# Substitutions in an antibody Fv modelled against a DUF7079 domain

A binder for this site on a DUF7079 domain-containing protein from Gammaproteobacteria faced a surface of mixed chemistry. Acidic and basic side chains, which are costly to bury without polar partners, lay among aliphatic and aromatic groups on helices and loops. All structures and outcomes reported here came from computation, and none from measurement.

Target sequence: MPPVDEWRVALWRALSELFLDTEPDTLTFDYVARVVLESGYRPEQVRQVLWAELYPVLAANLASVAGEWAGWSDAWLLEHIRPASEPARQGGHGSTAREIRRCWAEIAARLPTGFS

Starting Fv, heavy and light variable domains: VH: DVQLQESGPSLVKPSQTLSLTCSVTGDSISSRYWSWIRKFPGNRLEYMGYVAYDGSAYYNPSLKSRISITRDTSKNQYYLDLNSVTTEDTATYYCANFAGTYWGQGTLVTVSA VL: DIVLTQSPATLSVTPGNSVSLSCRASQSISNLLHWYQQKSHESPRLLIKYASQLVSGIPSRFRGRGRGTRFRLSINSVETEDFGMYFCQQVSVYSPTFGGGTKLEIK

Folding the sequences together gives this model.
């Protein structure tokens, strides 16, 4: 399995906050935006991590009544998330994808132009 | 693997512009965010600002419009310009990546007549 | 502005003993806090990011805890190379600020 650099793991950890069974707040969006800036990833790379890597694995947690609310460890993320080499669509019409798009808009507002 | 090194004058006269260069090796400055931080006498640290991968910059509001951070991707360098300096700008100036995991060695700049 | 208050200003310890350094924020900053060490004539060294995440290459005797307004850096069994200044930094994307520092010195 290909190695995953520490910046991608940091992005996985931060962006996974959007999938917790708790309502994210302004401090959550500040945290995620900070990690995006620290990673140095370009907008298309960050969208790829969110929509191609995390969303397929974690989206079900937002649809679950008894979903994860405390977070995922780095070990868990490394075991279950895989880097993608190609872009993915930003989900469809479902409520989960809509909520993730809403949260992403909050994060992008804290970032340089191009992240929306 | 990534190395940063500050360069520029060690002495600047009041009212002049303090200009420093950070030379980066081991990574492309166009793929990362890059910061300037300074340490005053008495061990107070101040975050000054950063330049983004697209050349846009963020500045600490306390520095108002006196500060400019720019870059030259062809030289793999980024720059600090601080206008209208006073003796209160005497400090050790550091360049660092945005994450704070790589720092230059720091350069002491004294503002004195 | 978010003010970080570090205490104590100076902490004297015999090597082998454990210590805890405090950082308090003037408002909640969630986990948006880093810890740096700076020894004389050296650049700052990042120890802990986001309150509790140990940076690669930092000895496991360093541990960060806290969330909200109260944060601590612990050093279990202090070694002679640990003496120096320790700074907390809040890492808002808008205007990061540093605490005033704690000097860790030999007793």
């Amino acid at each position: 399995m290909p190695p995953v650099d520490e910046w991608r793991v940091a992005l996985w950890r931060a962006l996974s906050e959007l999938f917790l069974d708790t309502e994210p707040d302004t401090l959550t969006f500040d945290y995620v935006a900070r990690v995006v800036l620290e990673s140095g990833y370009r907008p298309e790379q960050v969208r790829q991590v969110l929509w191609a890597e995390l969303y397929p694995v974690l989206a079900a947690n937002l649809a679950s009544v008894a979903g994860e609310w405390a977070g995922w460890s780095d070990a868990w993320l490394l075991e279950h998330i895989r880097p993608a080499s190609e872009p993915a669509r930003q989900g469809g019409h479902g409520s989960t994808a809509r909520e993730i798009r809403r949260c992403w808009a909050e994060i992008a507002a804290r970032l340089p132009t191009g992240f929306s | 693997d990534v190395q940063l090194q500050e360069s520029g004058p060690s002495l600047v006269k009041p009212s002049q512009t303090l200009s420093l260069t950070c030379s980066v090796t081991g990574d492309s400055i166009s793929s990362r965010y890059w910061s300037w931080i300074r340490k005053f006498p008495g061990n107070r640290l101040e975050y000054m600002g950063y330049v983004a991968y697209d050349g846009s910059a963020y500045y600490n509001p306390s520095l108002k419009s006196r500060i400019s951070i720019t870059r030259d991707t062809s030289k793999n360098q980024y720059y600090l310009d601080l206008n209208s300096v006073t003796t209160e700008d005497t400090a050790t100036y550091y360049c660092a990546n945005f994450a704070g995991t790589y720092w230059g060695q720091g350069t002491l700049v004294t503002v004195s007549a | 502005d978010i003010v970080l208050t570090q205490s104590p200003a100076t902490l004297s310890v015999t090597p082998g003993n454990s210590v805890s350094l405090s950082c308090r924020a003037s408002q909640s900053i969630s986990n948006l806090l880093h810890w740096y060490q700076q020894k004389s004539h050296e650049s700052p060294r990042l120890l802990i990011k986001y309150a509790s995440q140990l940076v690669s290459g930092i000895p496991s005797r360093f541990r960060g805890r806290g969330r909200g307004t109260r944060f601590r850096l612990s050093i279990n069994s202090v070694e002679t190379e640990d003496f120096g200044m320790y700074f907390c930094q809040q890492v808002s994307v808008y205007s990061p600020t540093f605490g005033g520092g704690t000097k860790l010195e030999i007793k």

Residues were numbered sequentially along each chain. In the starting model, heavy F98 and light Y50 lay against the target helix bearing R34 and E38, and light H34 and light Y50 formed hydrogen bonds with target E38. Heavy Y33 contacted target L37, G40 and P112. Each trial was built on the running best, initially this design, and compared with it.

## 1. Heavy S31H

With heavy S31H in place, the Fv was predicted to bind the target about as tightly as before. The serine, in CDR-H1, only grazed target G40, and histidine did the same. The imidazole apparently found nothing to engage at this edge of the interface, and the starting design remained the running best.

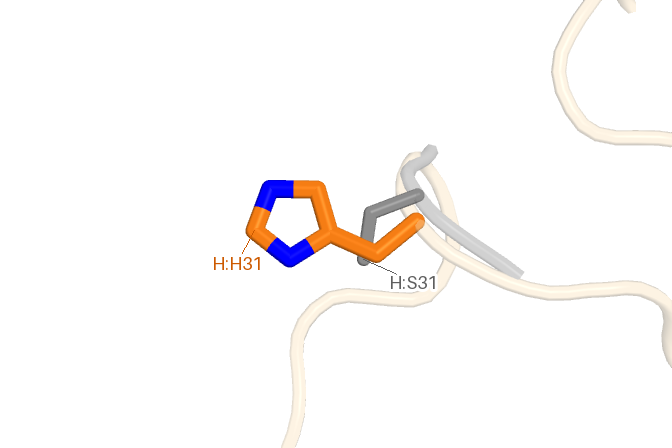
Heavy S31H, with no target residue near enough to draw; close-ups show the old side chain in gray, the new one in orange and target residues in blue. Each close-up shows one of several predicted models, with close polar atoms joined by dashes; the text goes by what most predictions agree on, which may be fewer bonds.

## 2. Light S30R

The light S30R variant gained predicted affinity. Serine at this CDR-L1 position had contacted only target L27. Arginine kept that contact, lay against target Y31 and formed a salt bridge with target E17. Its length probably allowed it to cover nonpolar surface while delivering a positive charge to a carboxylate beyond the reach of serine. Elsewhere, heavy Y53 met target R42, and light L32 lost contact with target D30. The variant became the running best.

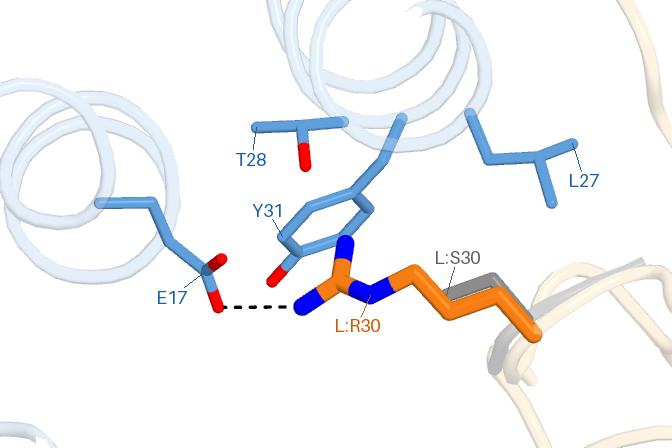
Light S30R with target E17, L27, T28 and Y31.

## 3. Heavy A52Y

Examined in silico, heavy A52Y appeared to be a severe downgrade. The alanine, in CDR-H2, had no consistent contact with the target, and the tyrosine variant could not be placed on the target with confidence. The large ring may have crowded its surroundings, although no reliable model was available to show this. The substitution was discarded.

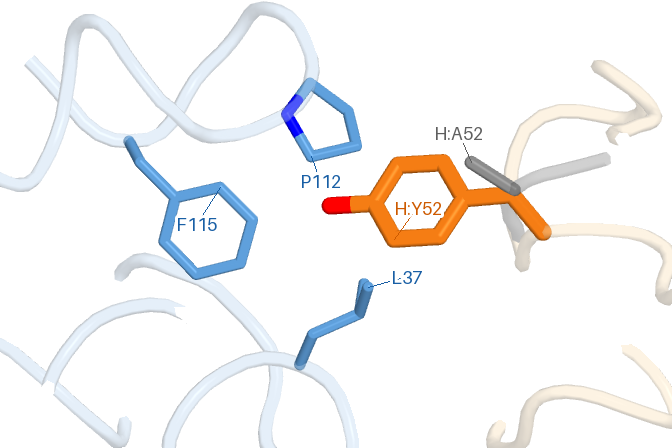
Heavy A52Y with target L37, P112 and F115.

## 4. Light P96L

Our calculations indicated that light P96L favored complex formation. Proline and leucine alike made only marginal contact with target R34, so the changes lay mainly elsewhere in CDR-L3. The backbones of light V91 and S92 gained hydrogen bonds to target R34, and light Y94 came to rest against it, while light Y50 and V91 gave up their packing with that arginine. Removing the proline's constraint plausibly let the loop turn its carbonyls toward the guanidinium. Leucine was carried forward.

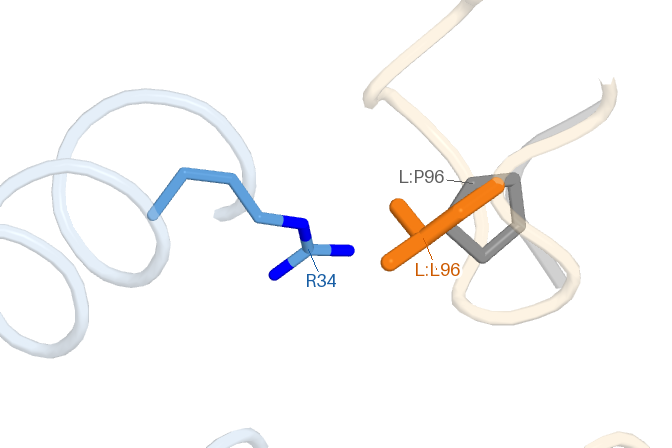
Light P96L with target R34.

## 5. Heavy A52Y with light L96 present

Heavy A52Y, made on the updated running best, was a predicted loss for binding. Here the alanine just brushed target P112, whereas tyrosine lay against it. Light L32 regained target D30 and light V91 packed against target R34 again, but light Y94 lost its contact with that arginine. A ring against a proline is often favorable, yet tyrosine fared worse in both backgrounds, suggesting that this position had little room for bulk. Alanine was retained.

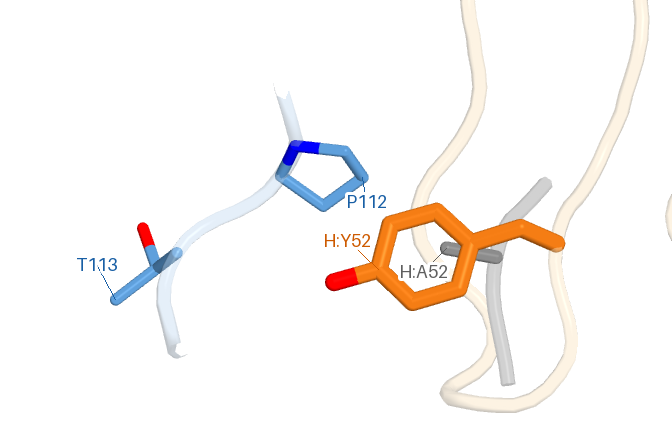
Heavy A52Y with target P112 and T113.

## 6. Light R30G/Y50I/Q53L/S92G

Once light R30G/Y50I/Q53L/S92G was introduced, the Fv was predicted to bind far more loosely. No reliable complex emerged. In the running best, light R30 had paired with target E17, light Y50 had covered target Y31 and V35 while hydrogen bonding to E38, and light Q53 had hydrogen bonded to target R13. None of their replacements had a polar side chain. Light S92 had bonded to target R34 through its backbone, which glycine could have preserved but made more flexible. Blame could not be assigned to any single substitution, and the set was dropped.

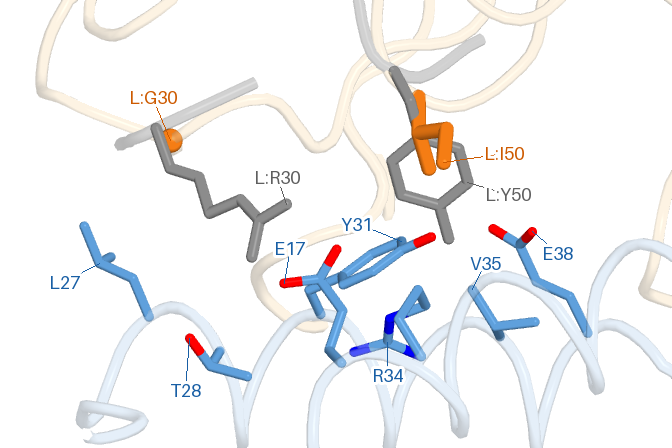
Light Y50I and R30G with target E17, L27, T28, Y31, R34, V35 and E38.

## 7. Heavy Y33L

The heavy Y33L variant suffered a large loss of predicted affinity. The CDR-H1 tyrosine had spanned target L37, G40 and P112, but leucine reached only L37. Heavy Y50 also lost target L37, and backbone hydrogen bonds from heavy S30 to target R42 and from light S92 to target R34 disappeared. Renewed packing of light Y50 and V91 against target R34 did not compensate. Hydrophobicity alone seemed insufficient where a long, flat ring had bridged helix and loops, so tyrosine stayed.

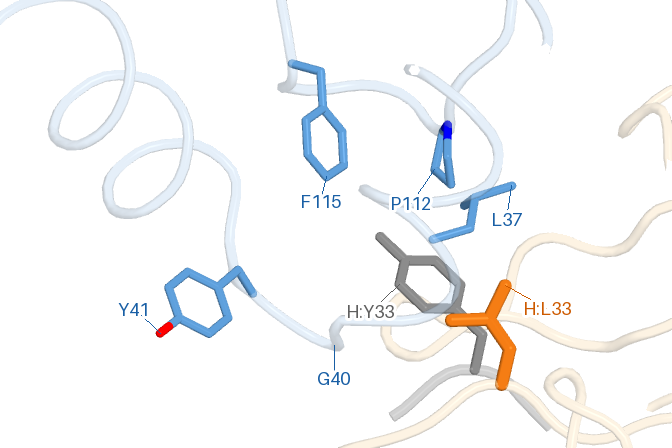
Heavy Y33L with target L37, G40, Y41, P112 and F115.

## 8. Light L96W

In silico, light L96W looked like an upgrade. Leucine had only skimmed target R34, whereas the larger indole reached target L37. Heavy Y58 also gained contact with target P112, light L32 with target D30, and light Y50 with target R34. The hydrogen bond from light Q53 to target R13 was lost, as were those from the light V91 and S92 backbones to target R34. The added nonpolar burial appeared to outweigh these losses, and the variant became the running best.

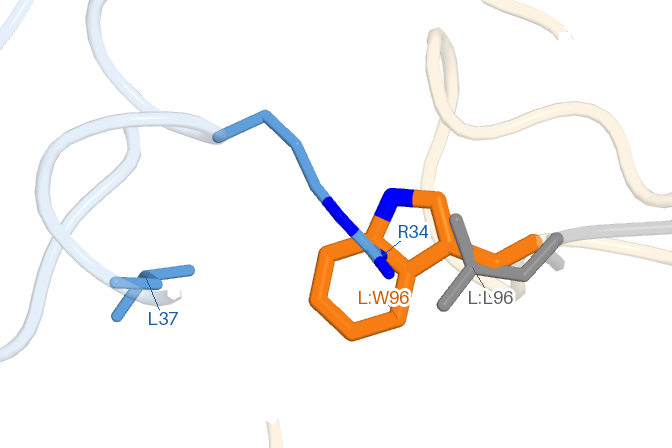
Light L96W with target R34 and L37.

## 9. Light Y94N

The calculations indicated that light Y94N disfavored complex formation. In this background, neither tyrosine nor asparagine at this CDR-L3 position touched the target consistently. Light S92 lost a hydrogen bond to target D30, while the light V91 backbone regained one to target R34 and light V93 met target A33 and R34. These offsetting changes did not clearly explain the result, though the tyrosine may have helped to shape the loop. It was kept.

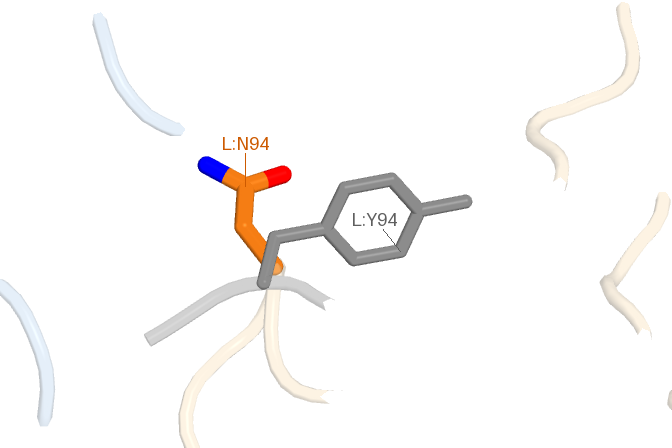
Light Y94N, with no target residue near enough to draw.

## 10. Heavy Y53T and light H34F/Y50R/V91L

Heavy Y53T combined with light H34F/Y50R/V91L was a major predicted loss for binding. The variant had no dependable binding mode. Previously, heavy Y53 had rested on target R42 and P43, light V91 had contacted target R34, and light H34 and Y50 had each hydrogen bonded to target E38. Phenylalanine could not supply such a bond, and arginine at light 50, though complementary to the glutamate, would have sat near target R34. Either could have contributed, but the effects were not separable, and none of the substitutions was kept.

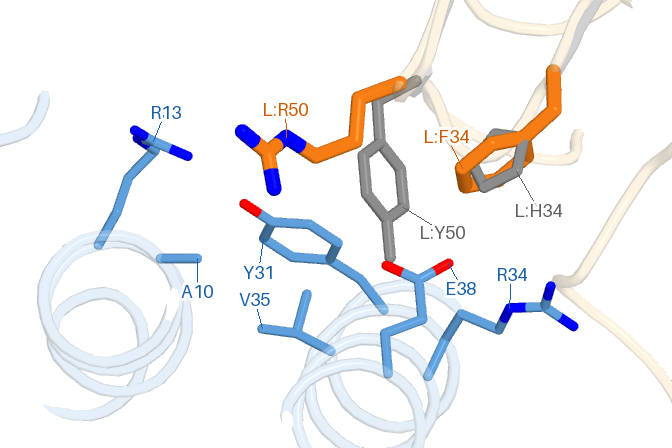
Light Y50R and H34F, laid onto the earlier design's pose, with target A10, R13, Y31, R34, V35 and E38.

## 11. Light Y50T

With light Y50T alone, the Fv was expected to bind much more weakly. The CDR-L2 tyrosine had lain across target Y31, R34, V35 and E38 and hydrogen bonded to E38, while the threonine variant yielded no trustworthy complex. Threonine retained a hydroxyl but was probably too short to reach the carboxylate or cover the helix. This agreed with trials 6 and 10, which had also removed the ring. The running best was unchanged.

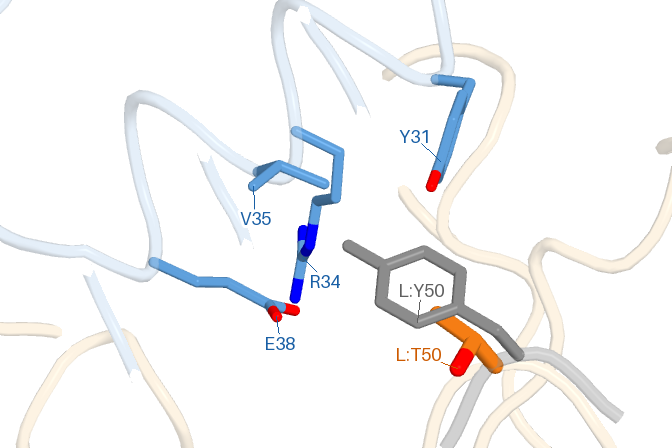
Light Y50T with target Y31, R34, V35 and E38.

## 12. Heavy Y53E

The heavy Y53E variant lost much of its predicted affinity. Tyrosine at this CDR-H2 position had packed against target R42 and P43. Glutamate might in principle have paired with the arginine, but the complex could no longer be modelled with confidence. A flat ring against the arginine may have been worth more than an opposite charge, which would be costly to desolvate. Glutamate was not adopted.

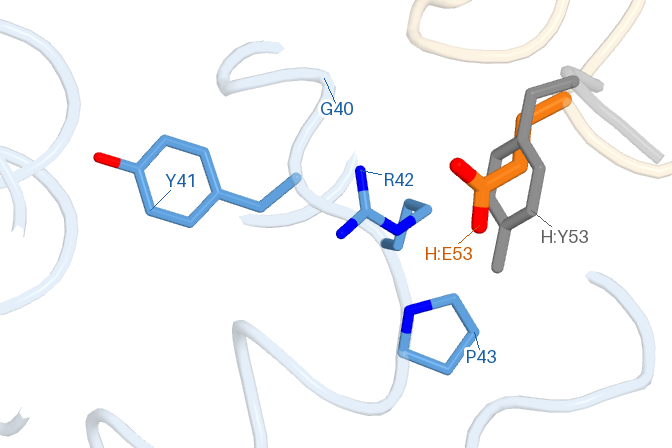
Heavy Y53E with target G40, Y41, R42 and P43.

## 13. Heavy S30Y/Y53H and light S28I/N31H

Assessed in silico, heavy S30Y/Y53H with light S28I/N31H appeared to be an improvement. Heavy S30 had scarcely reached target R42, whereas tyrosine lay against it and added a backbone hydrogen bond. Heavy H53 kept a ring against target R42 but gave up P43. In CDR-L1, light H31 met target Y31, where asparagine had lacked a stable contact, and light I28, like serine, only grazed target L27. Light Q53 recovered its hydrogen bond to target R13, while light R30 lost target Y31 and light L32 lost target D30. The new ring contacts were a plausible source of the gain, but no substitution was tested alone. All were carried forward.

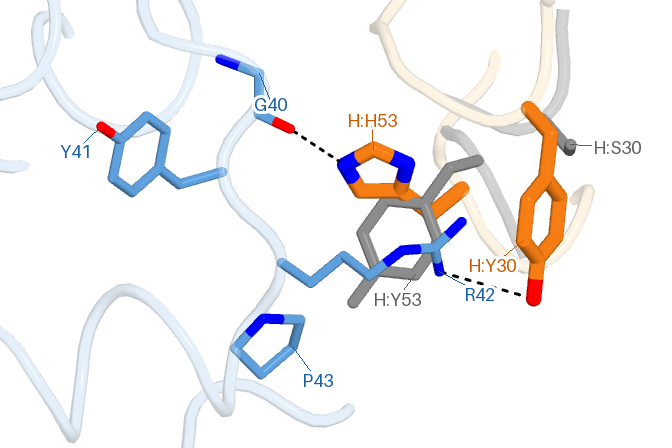
Heavy Y53H and S30Y with target G40, Y41, R42 and P43.

## 14. Heavy Y30R/S31G/Y50H and light R30Q

Our calculations indicated that heavy Y30R/S31G/Y50H with light R30Q strongly disfavored complex formation. No credible placement was obtained. Heavy Y30 had engaged target R42, where an arginine would face a like charge, and neutral glutamine could not reproduce the salt bridge from light R30 to target E17. Heavy Y50 had contacted target L37, a poorer match for the more polar histidine, while heavy S31 had been marginal near target G40. The individual costs remained unresolved, and the set was discarded.

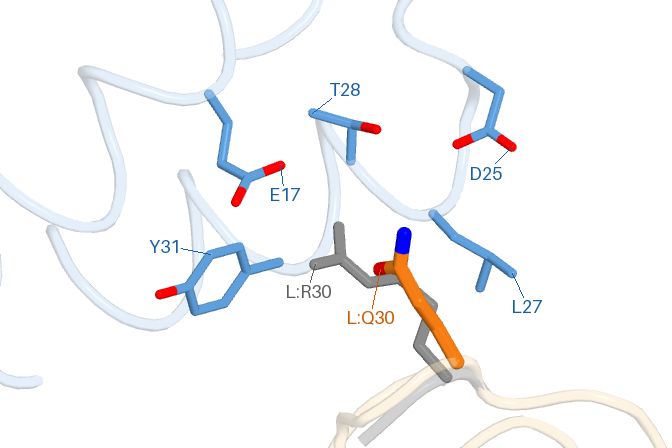
Light R30Q with target E17, D25, L27, T28 and Y31.

## 15. Heavy F98Y

Heavy F98Y was a large predicted loss for binding. Like the CDR-H3 phenylalanine, tyrosine lay against target R34, L37 and E38, and it added a hydrogen bond to R34. Heavy H53 also gained contact with target F115 and heavy D54 a hydrogen bond to target T113, but light W96 lost target L37. The hydroxyl may have been costly to bury or may have displaced the indole, although the contacts did not account for the size of the drop. Phenylalanine was retained.

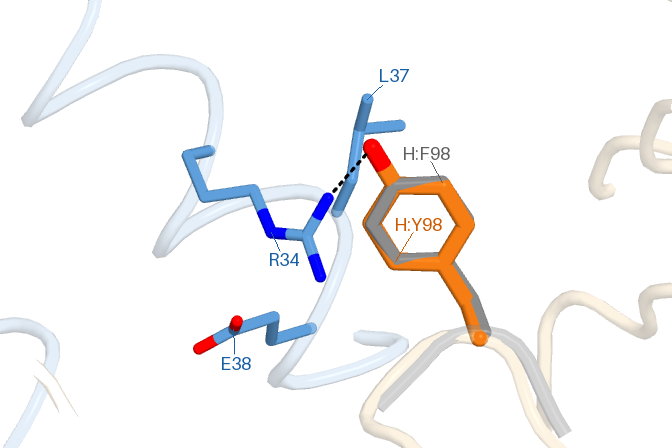
Heavy F98Y with target R34, L37 and E38.

## The final design and what the target favored

The best design overall came from trial 13 and carried heavy S30Y/Y53H and light S28I/S30R/N31H/P96W. Its interface was modelled with confidence, and its predicted binding was far better than that of the starting Fv.

Final Fv: VH: DVQLQESGPSLVKPSQTLSLTCSVTGDSIYSRYWSWIRKFPGNRLEYMGYVAHDGSAYYNPSLKSRISITRDTSKNQYYLDLNSVTTEDTATYYCANFAGTYWGQGTLVTVSA VL: DIVLTQSPATLSVTPGNSVSLSCRASQIIRHLLHWYQQKSHESPRLLIKYASQLVSGIPSRFRGRGRGTRFRLSINSVETEDFGMYFCQQVSVYSWTFGGGTKLEIK

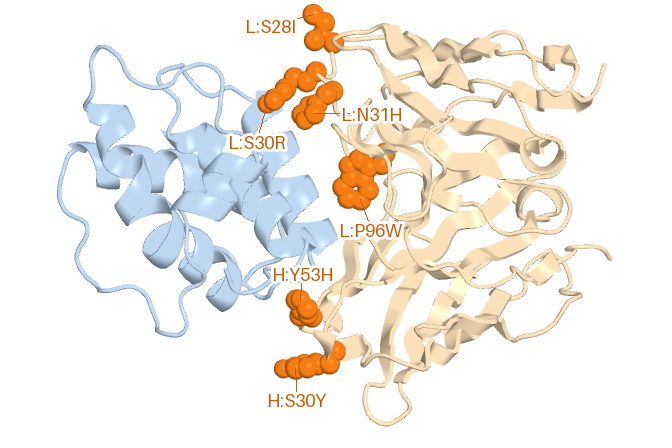
The whole final complex, with the target in pale blue, the binder in pale orange and side chains that differ from the start as orange spheres.

The predictions favored an aromatic core against the target helix bearing R34, L37 and E38. This called for tyrosine at light 50 to cover the helix and, alongside light H34, bond to target E38. Around target L37, they favored tyrosine at heavy 33, phenylalanine at heavy 98 and tryptophan at light 96. At the margins, they favored arginine at light 30 to pair with target E17 and, less certainly, rings at heavy 30 and 53 against target R42 and at light 31 against target Y31.

They argued against smaller, nonaromatic side chains at heavy 33 or light 50, a hydroxyl on heavy F98, glutamate at heavy 53, bulk at heavy 52 and asparagine at light 94. In these models, an added contact or hydrogen bond was no guarantee of improvement, and the successful changes left the central aromatic side chains in place.